Mutations in a nanobody directed at a bacterial carrier domain

A serine at the start of a helix, flanked by an aspartate and a phenylalanine, marked the site examined on the target, a bacterial carrier domain-containing protein. All structures were modeled, and the binding effects estimated from them have not been tested by experiment.

The target sequence was: MVRMEQIKEQLVFFLQNEIFDSSIRIDPDTDLFETGFDSFSLVKLLVFIEKKYNLRIPEEKLTEDTLRDVNRISELIYAFQKD

The binder, a nanobody, started as: QVQLVESGGGLVQPGGSLRLSCAASGITSRYQSKGWYRQAPGKQRELVARSLGGHLLSYADSVKGRFTISRDNDKSTVYLQMNSLKPEDTAVYYCNIVSLELEEGPVVESWGQGTQVTVSS

Numbering ran sequentially along each chain, without an antibody scheme. In the starting model, that serine, target S39, formed hydrogen bonds with binder S33 and R50. Binder Y31 in CDR1 and L52 in CDR2 lay against target L46 and L62, while CDR3 covered target F40, V43, K44 and V47. Each variant was built on and compared with the best design so far, termed the reference.

The L52W/H55A variant left predicted binding essentially unchanged. In CDR2, the tryptophan kept the leucine's contact with target L42 but exchanged L46 and L62 for D38 and S39, while the alanine gave up the histidine's packing against target E60. Gains and losses may have balanced, and the starting design remained the reference.

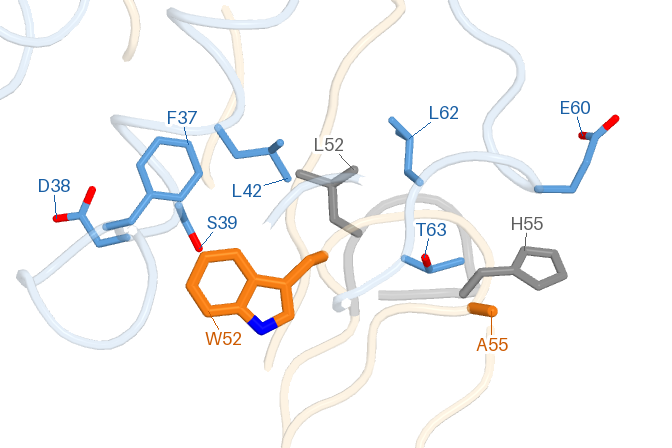
L52W/H55A is shown with old side chains in gray, new ones in orange, and target residues, including D38, S39, L42 and E60, in blue. The close-ups each come from a single predicted structure, whose polar contacts are dashed; only those that persist from model to model count as bonds in the text.

H55Y/S99T/V107W was predicted to bind worse and was dropped. Binder H55 had touched target E60, and in CDR3, S99 had grazed target V43 while V107 sat against F40, V43 and K44. Tryptophan may have been too bulky for that helical surface, but the variant could not be placed reliably.

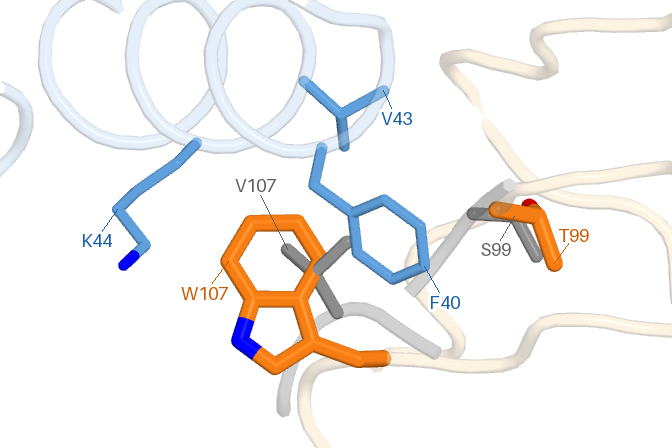
V107W and S99T are shown beside target F40, V43 and K44.

Predicted affinity fell sharply with Y31D/E103D, which was discarded. Binder Y31 had packed against target L46, E50 and L62 and hydrogen-bonded to the I57 backbone, whereas E103 in CDR3 had no lasting contact. No dependable pose emerged, but aspartate would remove the aromatic surface and bring negative charge near target E50.

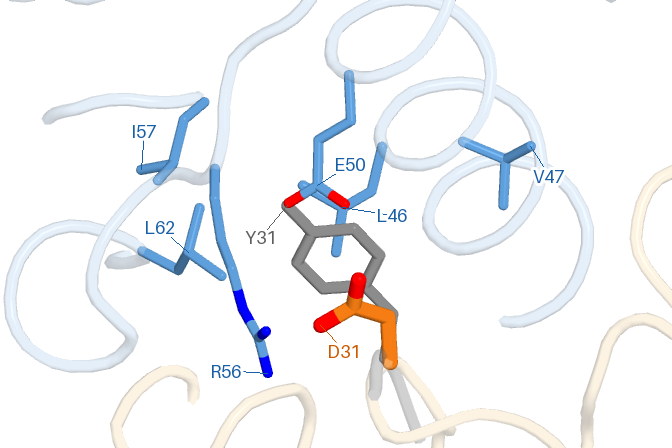
Y31D is shown among target L46, E50, I57 and L62.

S33H/V107N was expected to hurt binding and was not kept. Its binding geometry was uncertain. Histidine may have crowded target S39, the original serine's hydrogen-bond partner, and polar asparagine may have suited target F40 and V43 less well than valine.

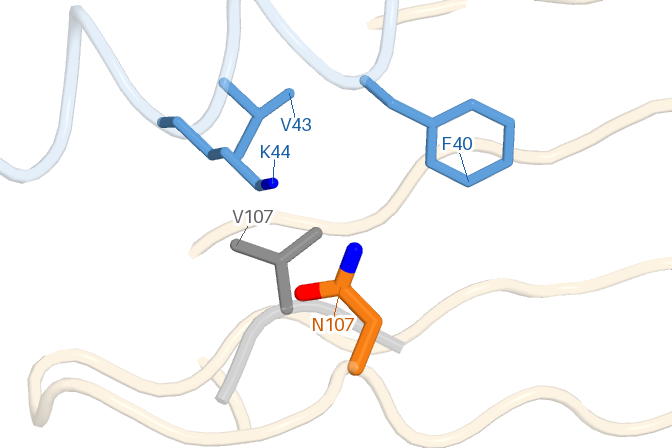
V107N is shown with target F40, V43 and K44.

For H55F/L100Y, the predicted effect was negative, so the reference stood. Binder H55 had rested against target E60, and L100 in CDR3 against target V47. Without a trustworthy model of the new contacts, the loss could not be assigned to either mutation.

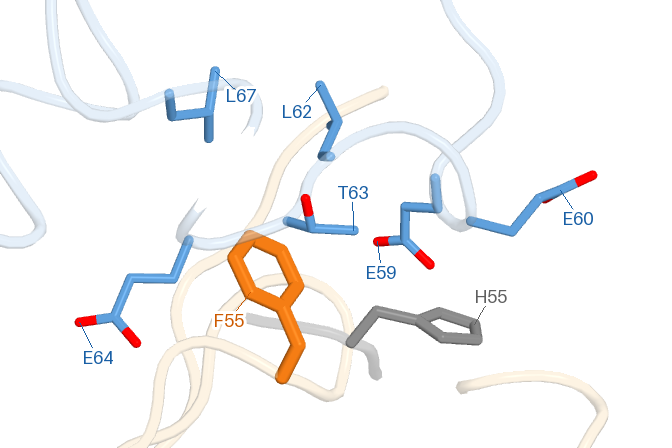
H55F is shown near target E59, E60, L62 and T63.

R30Y/L52W was predicted to bind about as well as the reference and was not adopted. In CDR1, tyrosine kept the packing against target R56 and removed a pairing of like charges, but sacrificed the arginine's salt bridge to target E50. Binder W52 traded target L46 and L62 for F37, D38 and S39, while framework K75 lost its salt bridge to target E59. These changes plausibly offset each other.

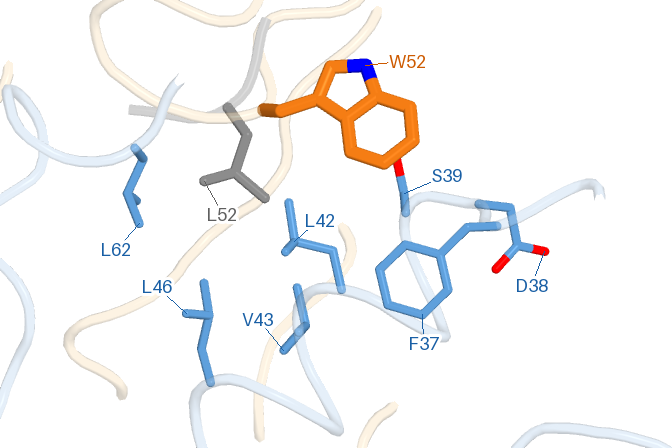
L52W is shown with target F37, D38, S39 and L42.

S33R/S99E greatly reduced predicted binding and was rejected. Two small binder serines, one bonded to target S39 and the other just reaching V43, became longer, charged residues. These probably fitted poorly against a largely nonpolar helix, although no reliable pose was available to confirm it.

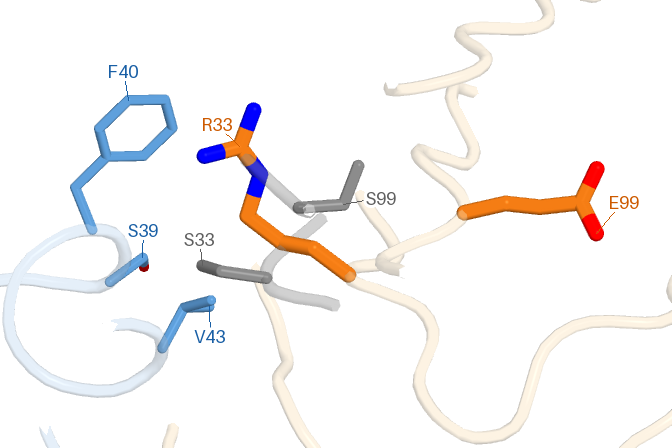
S33R/S99E is shown beside target S39, F40 and V43.

Y31D/E104Y was predicted to bind far worse and was set aside. Binder E104 in CDR3 had only brushed target K51, and the new contacts could not be established. Both variants containing Y31D suffered large losses, suggesting that the tyrosine's packing around target L46 mattered, though this mutation was never made alone.

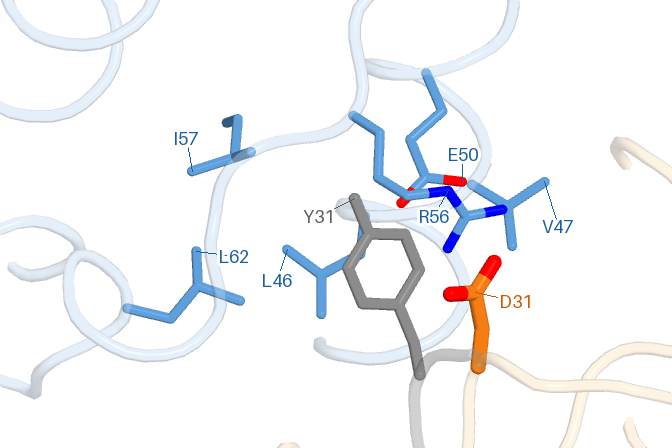
Y31D is shown with target L46, V47, E50 and R56.

With R30P/G53S/G54S, predicted affinity rose, and this variant became the reference. Proline gave up the salt bridge to target E50 but still touched R56, now without charge repulsion. In CDR2, where the glycines had contributed little contact, S53 packed against target L62 and hydrogen-bonded to its backbone, while S54 skimmed target E59. Binder Y31 and L52 lost contact with target L62, and L52 also with L46. The new hydrogen bond, relieved repulsion or stiffer loops could each have helped.

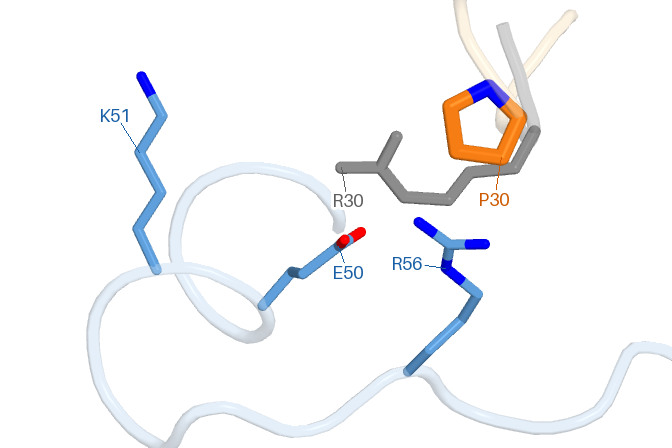
R30P is shown near target E50, K51 and R56.

S99P/E109K lowered predicted affinity and was not retained. In CDR3, E109 had packed against target F40 and S99 had lightly touched V43, but neither replacement held a contact. The binder shifted, and its S33 lost the hydrogen bond to target S39. Either the proline's backbone constraint or the charge reversal may have unsettled the loop.

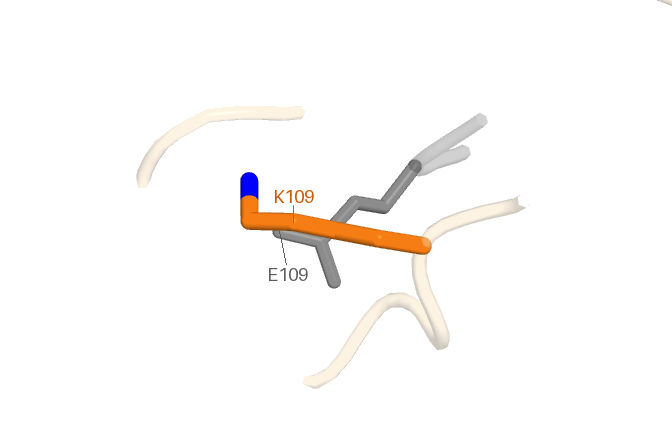
E109K is shown with the old binder laid onto the new pose, and no target residue close enough to draw.

L52W/H55A, made on the current reference, improved predicted binding and was carried forward. Here binder L52 had packed only against target L42, whereas tryptophan spanned F33, F37, D38, S39 and L42, and alanine preserved the contact with target E60. The same pair had been neutral earlier. The intervening mutations had apparently left less to lose at position 52 and allowed the broad indole ring to reach both target phenylalanines.

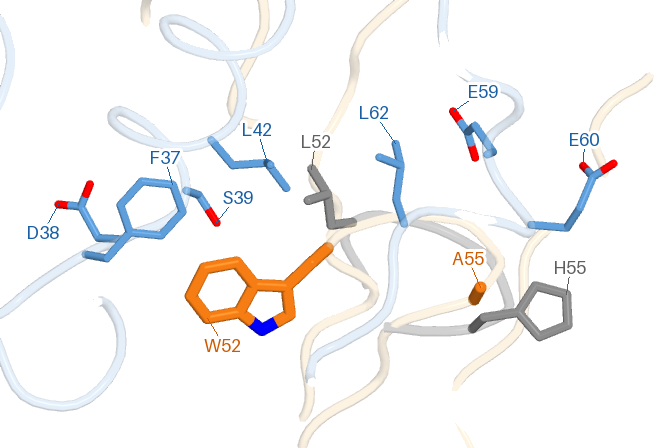
L52W/H55A is shown with target F37, D38, S39, L42 and E60.

The predicted effect of Y31W/S54K was negative, and neither mutation was kept. Tryptophan retained a hydrogen bond to target E50 and reached L62, but lost the tyrosine's packing against V47 and E50. Lysine packed against target E59 and kept the backbone hydrogen bond, but lacked the serine's additional one. Either loss may have outweighed the added surface and complementary charge.

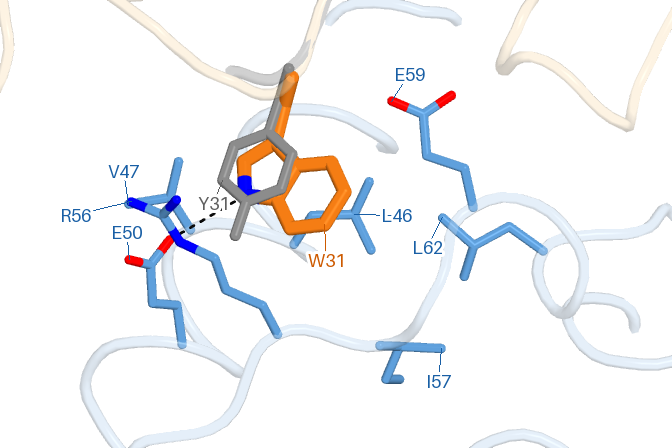
Y31W is shown among target L46, V47, E50, R56 and L62.

S33V/S99T was expected to help and became the reference. Valine replaced the hydrogen bond to target S39 with packing against S39 and L42, while binder W52 lost its S39 contact. Threonine, like the serine before it, scarcely reached target V43. The contacts suggested that a compact nonpolar residue suited binder position 33, although a contribution from T99 could not be excluded.

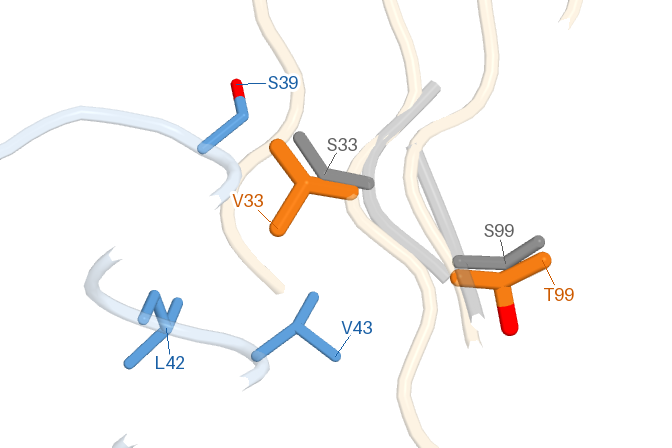
S33V/S99T is shown beside target S39, L42 and V43.

Predicted binding was reduced by L100Y/E103S, leaving the reference in place. Tyrosine maintained the leucine's contact with target V47 and added a hydrogen bond to K51, while binder position 103 had no stable contact before or after. The contacts did not explain the decline.

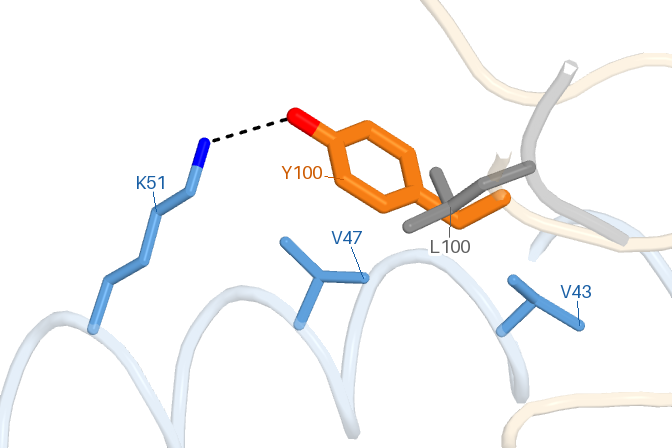
L100Y is shown with target V43, V47 and K51.

L100Y/E101D was also predicted to bind worse and was dropped. Tyrosine again touched target V47 and bonded to K51, and neither acid at binder position 101 engaged the target steadily. A hydrogen bond to a flexible lysine may have been worth little.

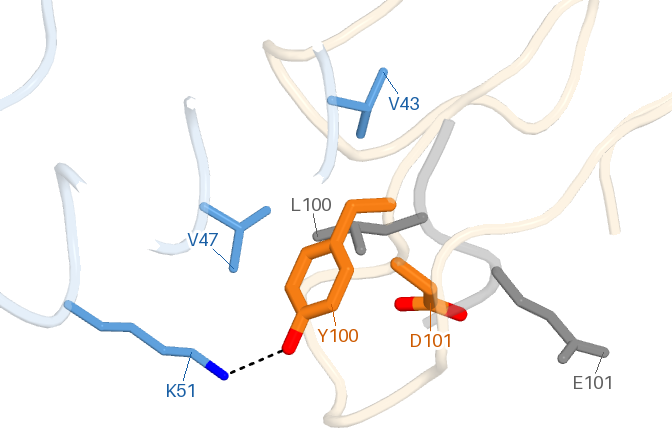
L100Y/E101D is shown near target V43, V47 and K51.

S58E/L100Y/L102E produced no appreciable change in predicted affinity and was not adopted. Binder positions 58 in CDR2 and 102 in CDR3 remained without steady contacts, and Y100 touched target V47 without the K51 bond. Binder W52 exchanged target F37 for S39, and binder L56 lost target F33. Across its variants, tyrosine at position 100 showed no advantage over leucine.

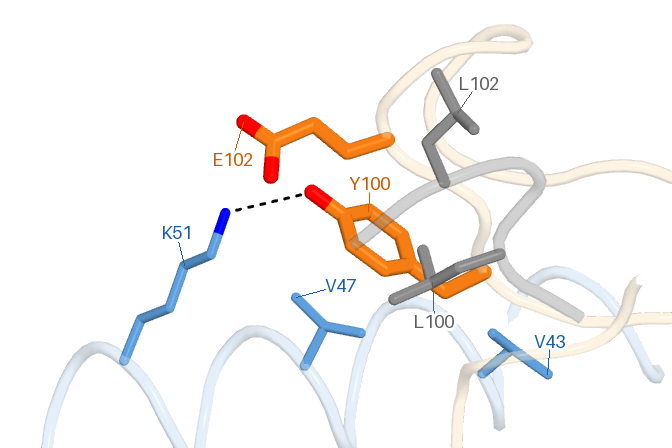
L100Y and L102E are shown with target V43, V47 and K51.

The best design overall carried R30P/S33V/L52W/G53S/G54S/H55A/S99T. It was predicted to bind far better than the starting nanobody, and its interface was modeled with confidence.

Its sequence was: QVQLVESGGGLVQPGGSLRLSCAASGITSPYQVKGWYRQAPGKQRELVARSWSSALLSYADSVKGRFTISRDNDKSTVYLQMNSLKPEDTAVYYCNIVTLELEEGPVVESWGQGTQVTVSS

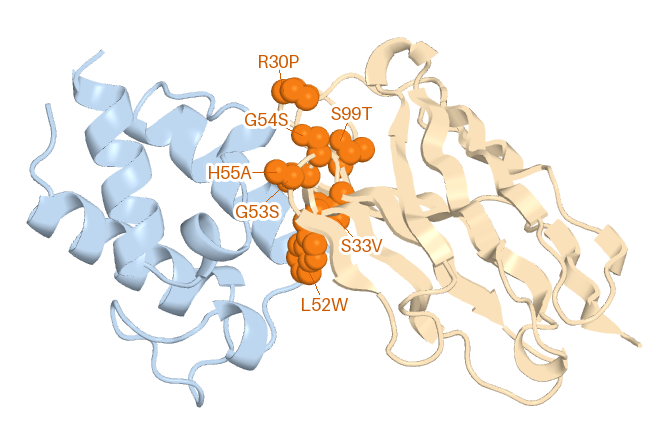
The final complex is shown with the target in pale blue, the binder in pale orange, and side chains that differ from the start as orange spheres.

Overall, the predictions favored nonpolar coverage of the target helix from S39 to E50, supported by a few polar anchors. They favored tyrosine at binder position 31, against target L46, V47 and E50, and compact valine at 33, beside target S39 and L42. Tryptophan at 52, paired with alanine at 55, suited the target F33/F37 patch, but the pair helped only once binder P30, S53 and S54 were present. Those serines hydrogen-bonded to target L62 and E59, while binder R50 held target S39 and framework R71 formed a salt bridge with target E59. In CDR3, the models favored retaining aliphatic V98, L100 and V107, along with E109, over target F40, V43 and V47. With the caveat that mutations were always made in combination, the predictions argued against aspartate or tryptophan at binder position 31, bulky residues at 33, proline or glutamate at 99, tyrosine at 100, large or polar residues at 107, and lysine at 54 or 109.